The target is an HTH luxR-type domain-containing protein from Runella.

Target sequence: MTPRDKFFEYDGQRISYREGEVLLACAQGLTIEQTAKKLFISQHTVKTHREKLRLRFSLQGYTKLVWFATKLQPELEKWIK

Starting nanobody, numbered sequentially along the chain: QVQLQESGGGLVQAGGSLRLSCAASGSVSSNNLEGWYRQAPGKQRELLASIFSDGDTDYADSVKDRFTISRDNAKNTVYLQINSLKPEDTAVYYCNSLQFGADYSVARYWGQGTQVTVSS

In silico complex, binder last:
């Protein structure tokens, strides 16, 4: 099984490989546009990933999503590499 | 632009306390996330505590009952009270500010750091 087929588990919930990459971009302070360019996906797709993560982890607003991303950043960096 | 100025570090005996301050100046937004990190020699920078513009806080488990983050919005200053200090708390402590725009943009700013040294 490759890293892209695995999920990162946090608090009983799953984070896909692509969702992890979007979270790392959030932790790095990248905008939606910058994230889309870095990952070679549309801005709409980035927004969708961010919204799904916010709903899954009950993160109210973008500020909480960025906080969540910075909290997970060390483990995600190891996992994504 | 936002500038962050840290203060309050120093040499302290084990069991002692310090209060670190992070004063923000410049174009500080009302929607922000402030945090304190530390980095010991040879270690990765670690997030210790966060405080949101709405007052919510979060703490790393390693410091949860010893550290307290707070803010004074009138002074644009965030504090980290660090109690019951141990030699393993010796590190450079950094404040960090994330400033959020309505377009989902984020600007990240770091202070220069303040040294905390805990002697046994």
């Amino acid at each position: 099984m490759t890293p892209r087929d695995k999920f990162f588990e946090y608090d009983g919930q799953r984070i896909s490989y692509r969702e992890g990459e979007v979270l790392l971009a959030c932790a790095q302070g990248l905008t939606i546009e910058q994230t889309a360019k870095k990952l070679f996906i549309s801005q709409h797709t980035v927004k969708t990933h961010r919204e799904k993560l916010r709903l899954r982890f009950s993160l109210q607003g973008y500020t909480k999503l960025v906080w969540f991303a910075t909290k997970l950043q060390p483990e995600l960096e190891k996992w994504i590499k | 632009q936002v500038q962050l100025q840290e203060s309050g570090g120093g040499l302290v005996q084990a069991g002692g306390s310090l209060r670190l301050s992070c004063a923000a100046s410049g174009s500080v937004s009302s929607n922000n996330l402030e945090g304190w990190y530390r980095q010991a020699p040879g270690k990765q920078r670690e997030l210790l505590a966060s405080i949101f513009s709405d007052g919510d806080t979060d703490y790393a488990d390693s410091v949860k009952d010893r550290f307290t983050i707070s803010r004074d919005n009138a002074k644009n200053t965030v504090y980290l009270q660090i109690n019951s200090l141990k030699p393993e708390d010796t590190a450079v402590y950094y404040c960090n500010s994330l400033q959020f725009g309505a377009d989902y943009s984020v600007a990240r700013y770091w202070g220069q750091g303040t040294q905390v040294t805990v002697s046994s």

All structures and binding effects described here are computed, and none has been measured.

## Positions 52 and 54

The first variant changes the nanobody's phenylalanine 52 and aspartate 54, both in CDR2, to methionine, and predicted affinity decreases. An aromatic ring and a negative charge give way to flexible, nonpolar chains. Neither sequence can be placed reliably on the target, so contacts offer no explanation. The starting design remains the parent, the best design so far.

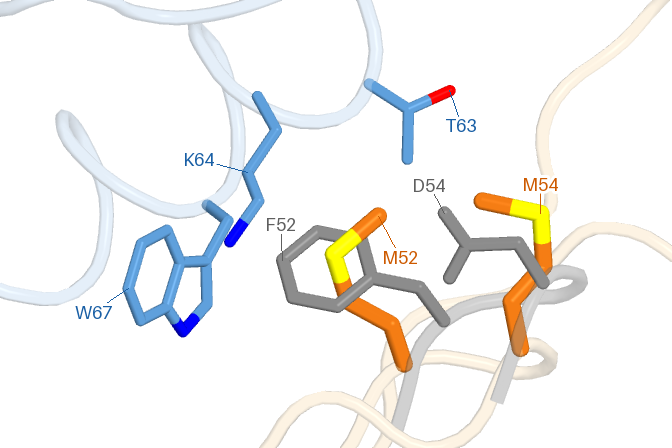
Phenylalanine 52 and aspartate 54 to methionine near target Thr63, Lys64 and Trp67, with old side chains gray, new ones orange and target residues blue. Only one of the repeated predictions is pictured each time, with dashes for its possible hydrogen bonds; a bond that most other predictions lack is treated as absent in the text.

## Positions 31 and 56

Changing asparagine 31 to glycine in CDR1 and aspartate 56 to tyrosine in CDR2 gives a variant that ranks lower. Glycine adds backbone freedom and tyrosine replaces a charge with a ring, but the binding mode stays uncertain, and neither is retained.

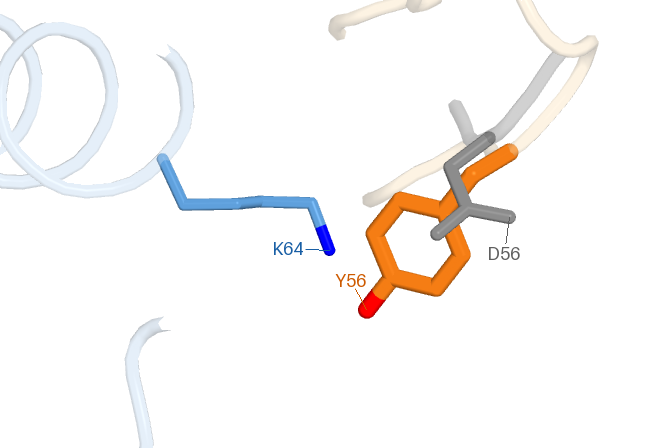
Aspartate 56 to tyrosine, shown with target Lys64.

## Positions 33 and 104

With leucine 33 to asparagine in CDR1 and tyrosine 104 to isoleucine in CDR3, computed binding goes down. The first position becomes polar and the second loses its aromatic ring. There is still no dependable complex from which to read a cause.

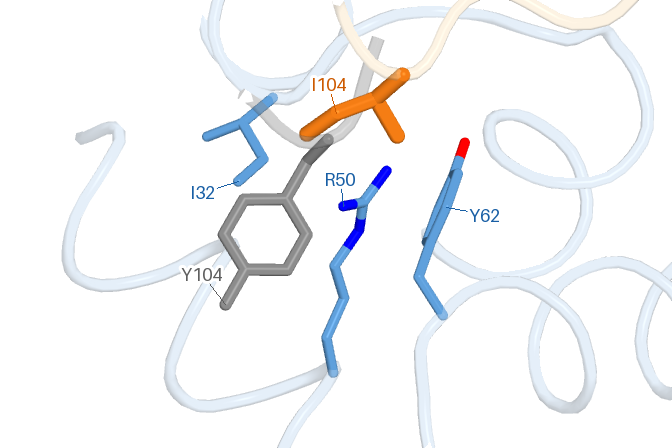
Tyrosine 104 to isoleucine, with target Ile32, Arg50 and Tyr62.

## Positions 58 and 104

The pairing of aspartate 58 to leucine with tyrosine 104 to aspartate is disfavored by the calculation. It removes a negative charge from CDR2 and adds one to CDR3. The nanobody's placement is again unresolved, and the two effects cannot be separated.

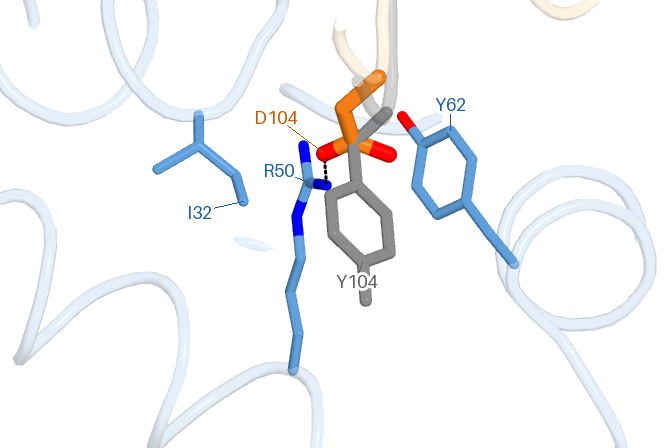
Tyrosine 104 to aspartate, with target Ile32, Arg50 and Tyr62.

## Positions 31 and 50

Asparagine 31 to leucine, together with serine 50 to phenylalanine in CDR2, is predicted to be harmful. Both exchange polar groups for hydrophobic ones, without producing a well-defined interface. The starting design is still the parent.

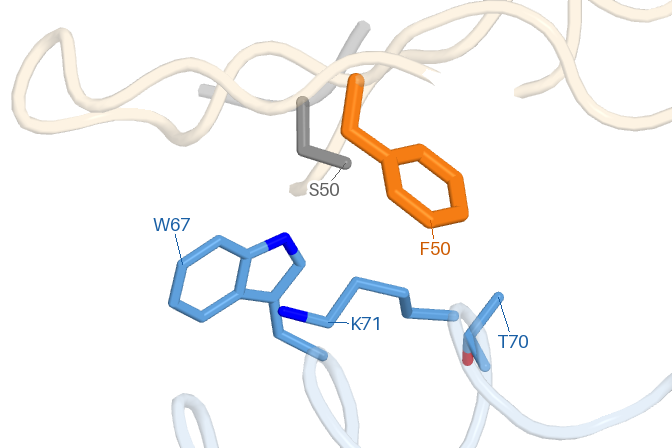
Serine 50 to phenylalanine, with target Trp67, Thr70 and Lys71.

## Positions 98 and 104

When leucine 98 changes to tyrosine and tyrosine 104 to asparagine, both in CDR3, predicted affinity increases. The nanobody now adopts a credible binding mode. Its Tyr98 hydrogen-bonds to the backbone of target Ala27 and rests against Ala27, Gly29, Val66 and Thr70, whereas Asn104 only grazes target Tyr62.

Tyrosine plausibly suits this patch because its ring can cover small side chains while its hydroxyl can reach a backbone partner, which leucine's side chain cannot hydrogen-bond to. The gain nevertheless belongs to the pair, and both substitutions pass into the new parent.

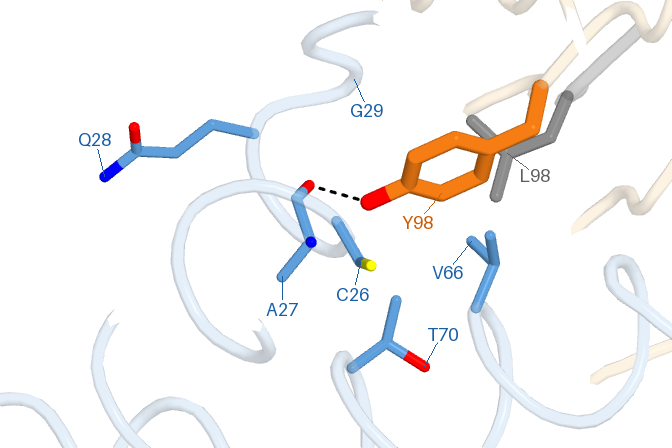
Leucine 98 to tyrosine, with target Ala27, Gly29, Val66 and Thr70.

## Positions 98 and 100

A variant with tyrosine 98 to threonine and phenylalanine 100 to leucine ranks lower than this parent, and its placement becomes uncertain. In the parent, Tyr98 spans target Ala27 to Thr70, and Phe100 lies against target Tyr62, Thr63 and Val66. The two CDR3 rings thus share Val66, and the smaller replacements probably cover this surface less well.

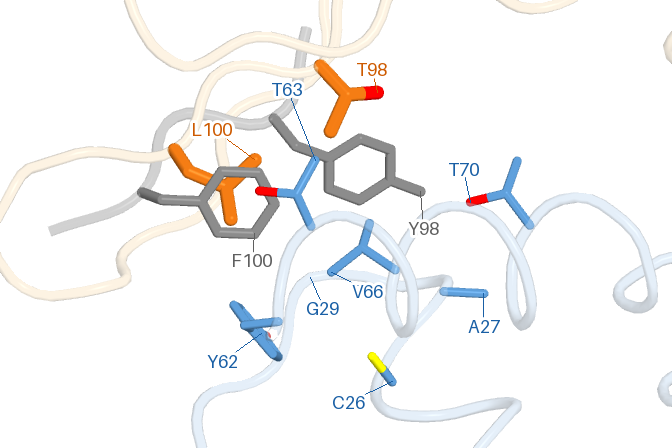
Tyrosine 98 to threonine and phenylalanine 100 to leucine, with target Ala27, Tyr62, Thr63, Val66 and Thr70.

## Positions 52 and 104

Computed binding goes down sharply with phenylalanine 52 to tyrosine and asparagine 104 to leucine. The parent's Phe52 sits against target Thr63, Lys64 and Trp67, while Asn104 is at the margin of Tyr62. The variant has no reliable binding mode. An added hydroxyl may be hard to accommodate at 52, although the leucine could equally be responsible.

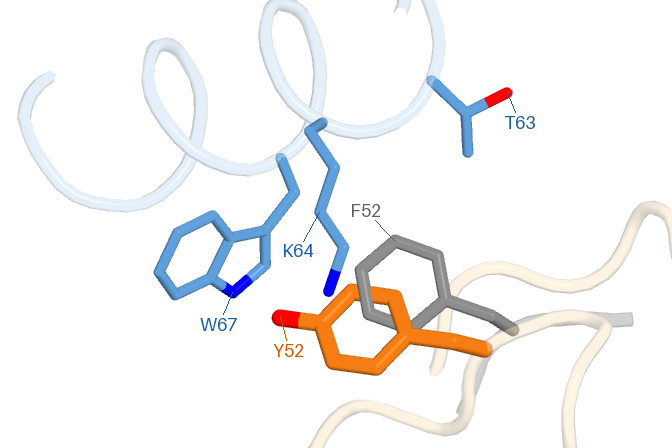
Phenylalanine 52 to tyrosine, overlaid on the parent's pose, with target Thr63, Lys64 and Trp67.

## Positions 31 and 106

Asparagine 31 to threonine, combined with valine 106 to tryptophan in CDR3, is strongly disfavored by the calculation. Asn31 only brushes target Thr63 in the parent, but Val106 fits against target Gly29 and Tyr62. The defined complex is lost, perhaps because an indole is too large for that space, though the tryptophan is not tested alone.

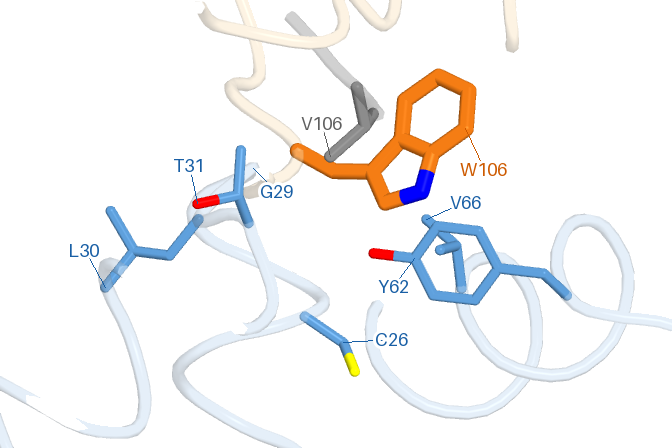
Valine 106 to tryptophan, overlaid on the parent's pose, with target Gly29, Tyr62 and Val66.

## Position 98

Tyrosine 98 to proline, made alone, causes a large decrease in predicted affinity and leaves the nanobody without a settled position. Proline can reproduce neither the hydrogen bond to target Ala27 nor the ring's broad coverage of Val66 and Thr70. This supports an anchoring role for Tyr98, with the caveat that proline may also distort the CDR3 backbone.

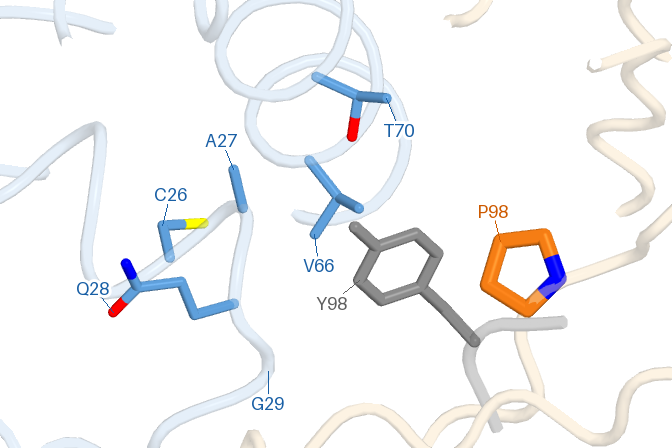
Tyrosine 98 to proline, with target Ala27, Gly29, Val66 and Thr70.

## Positions 104 and 108

Asparagine 104 to aspartate and arginine 108 to valine, both in CDR3, yield a variant that ranks much higher. Asp104 settles against target Tyr62, which the asparagine only grazed. Arg108 had hydrogen-bonded to the backbone of target Ala27 and leaned on Gln28; Val108 gives up that bond and lightly contacts Gln28 and Gly29. Elsewhere, framework Gln44 gains a hydrogen bond to the backbone of target Pro74.

Both substitutions make the nanobody more negative, which may suit a site bearing Arg50 and several lysines. Aspartate 104 also appeared in an earlier, lower-ranking pair, but that variant lacked Tyr98 and had lost Asp58. Both substitutions are carried forward.

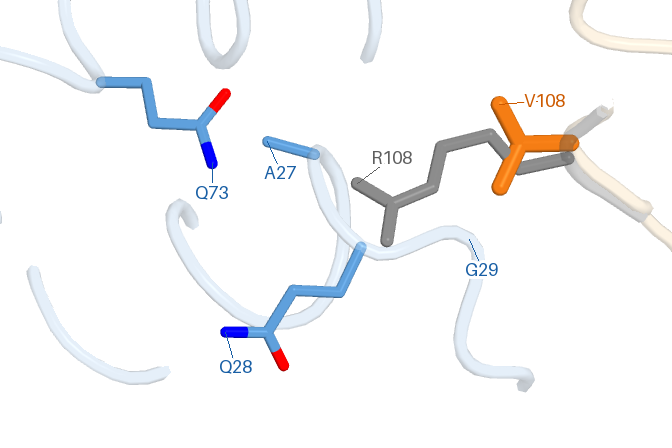
Arginine 108 to valine, with target Ala27, Gln28 and Gly29.

## Position 100

Phenylalanine 100 to lysine is predicted to be very harmful. The ring contacted target Tyr62, Thr63 and Val66, and lysine keeps only Tyr62. The Gln44 hydrogen bond also disappears. Nanobody Asp56 gains a salt bridge with target Lys64, Asp58 a hydrogen bond to Trp67, and Val108 closer contact with Gly29, yet these do not compensate. The patch appears to need a broad nonpolar face, which a flexible, charged chain lacks.

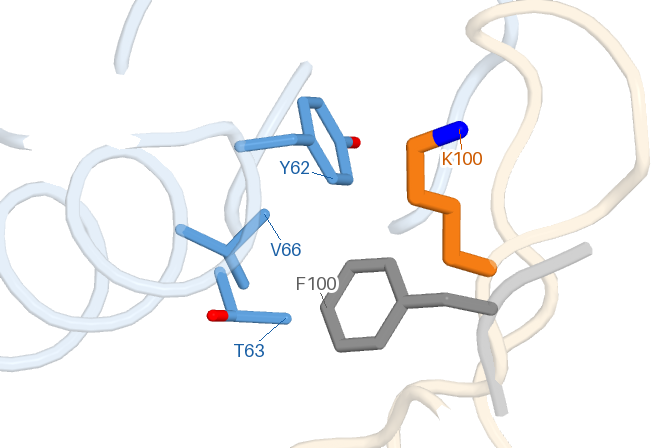
Phenylalanine 100 to lysine, with target Tyr62, Thr63 and Val66.

## Position 56

Computed binding is essentially unchanged by aspartate 56 to leucine. Either side chain makes only glancing contact with target Lys64, which suggests that this CDR2 position is peripheral and that its charge contributes little in the parent. Asp56 is kept.

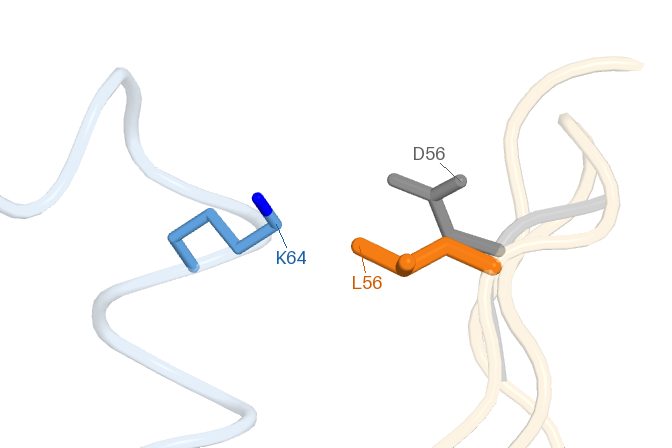
Aspartate 56 to leucine, shown with target Lys64.

## Positions 50 and 98

Combining serine 50 to leucine with tyrosine 98 to alanine makes predicted affinity decrease steeply, and the complex is no longer well defined. The parent's Ser50 just reaches target Trp67, while Tyr98 hydrogen-bonds to Ala27 and covers Val66 and Thr70. Removing the ring could account for the loss, but added bulk at 50 may contribute.

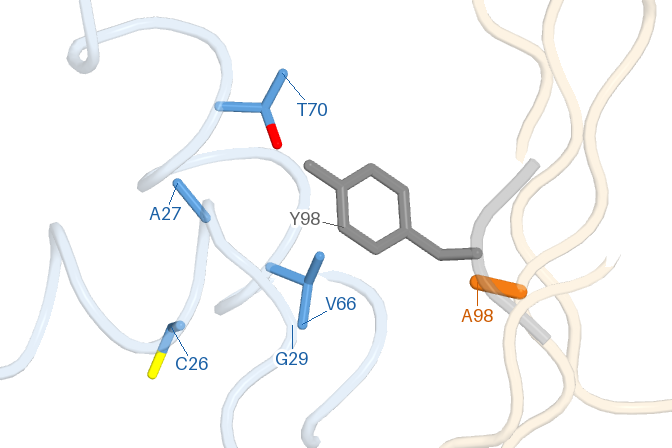
Tyrosine 98 to alanine, with target Ala27, Val66 and Thr70.

## Position 50

On its own, serine 50 to glutamate ranks far below the parent. Although serine has little contact with target Trp67, replacing it leaves no trustworthy binding mode. A longer, charged side chain may be crowded or cut off from water beside the indole. Extra negative charge is evidently not welcome everywhere.

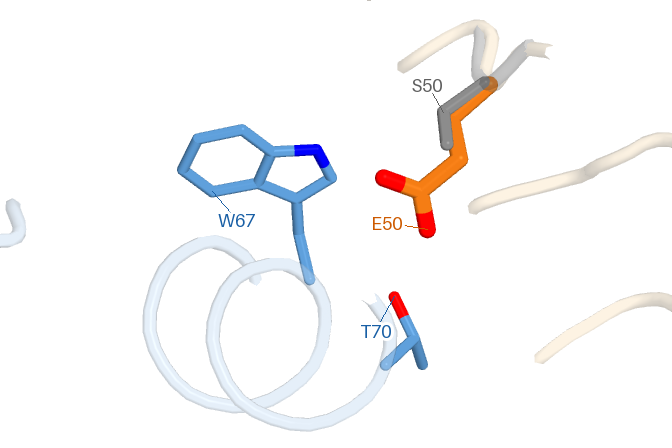
Serine 50 to glutamate, overlaid on the parent's pose, with target Trp67 and Thr70.

## Position 104

Reversing the charge with aspartate 104 to arginine makes computed binding go down. Close contact with target Tyr62 dwindles to a light touch, although framework Leu47 gains contact with target Lys71. Repulsion from nearby target Arg50 is a reasonable inference, as is a poorer fit for the longer chain. The parent keeps Asp104.

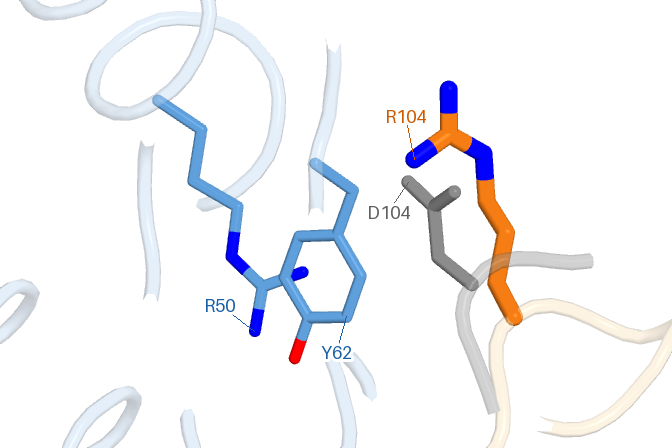
Aspartate 104 to arginine, with target Arg50 and Tyr62.

## Positions 50 and 58

The calculation strongly disfavors serine 50 to asparagine with aspartate 58 to tyrosine. Asn50 presses more closely on target Trp67 than serine did, and Tyr58 retains the aspartate's Trp67 contact while adding Lys71. In the framework, Gln44 gains a hydrogen bond to target Lys78, and Leu47 shifts from Thr70 to Lys71.

These contacts do not readily explain the loss. The larger residues may push the nanobody out of its preferred seating, in keeping with the lower rank of every variant that enlarges position 50.

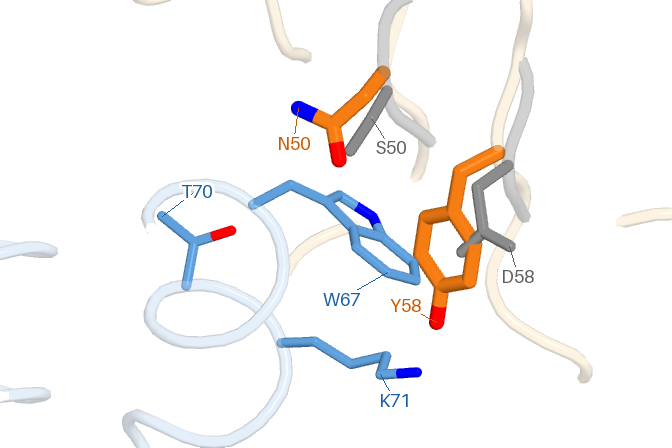
Serine 50 to asparagine and aspartate 58 to tyrosine, with target Trp67, Thr70 and Lys71.

## Position 106

Valine 106 to alanine is predicted to be helpful. Alanine only skims target Gly29 and Tyr62, against which valine fitted closely, but the backbone of nanobody Asp104 gains a hydrogen bond to target Arg50. The smaller side chain may let CDR3 settle nearer the target, a reading consistent with the poor result of the variant containing Trp106. The substitution is retained.

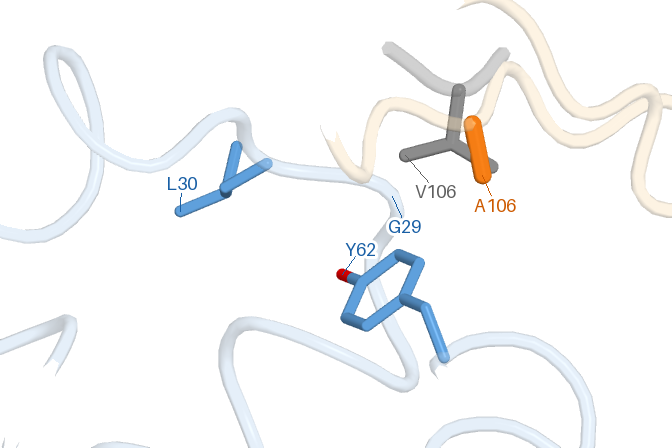
Valine 106 to alanine, with target Gly29, Leu30 and Tyr62.

## The resulting design and the target's preferences

The Ala106 variant is the best overall, ranking far above the start with a confidently predicted interface. It carries leucine 98 to tyrosine, tyrosine 104 to aspartate, valine 106 to alanine and arginine 108 to valine.

Final sequence: QVQLQESGGGLVQAGGSLRLSCAASGSVSSNNLEGWYRQAPGKQRELLASIFSDGDTDYADSVKDRFTISRDNAKNTVYLQINSLKPEDTAVYYCNSYQFGADDSAAVYWGQGTQVTVSS

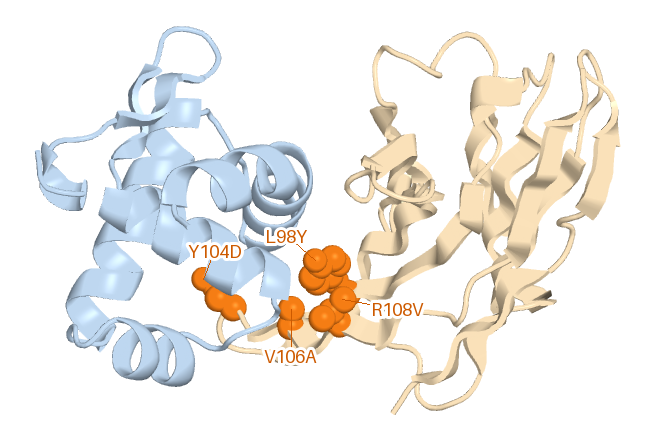
The final complex, with the target pale blue, the nanobody pale orange and side chains that differ from the start as orange spheres.

The predictions favor a binder that lays aromatic rings along the target's helical surface from Tyr62 to Thr70. Binder Tyr98 covers Val66 and Thr70 and hydrogen-bonds to the Ala27 backbone, while Phe100 covers Tyr62, Thr63 and Val66. Binder Phe52 meets Thr63, Lys64 and Trp67, supported by Leu33 on Val66 and Trp67 and by Asp58 on Trp67, although none of these is varied alone. The framework extends the interface through Leu47 on target Thr70 and Gln44 at Pro74.

Around these rings, the calculation prefers compact side chains: aspartate at binder position 104, near target Tyr62 and Arg50, alanine at 106 and serine at 50. Valine at 108 is favored in combination with Asp104, and position 56 accepts aspartate or leucine. The predictions argue against removing the ring at 98 or 100, placing a positive charge at 100 or 104, and adding bulk at 50 or 106, even where a larger residue would make more contact.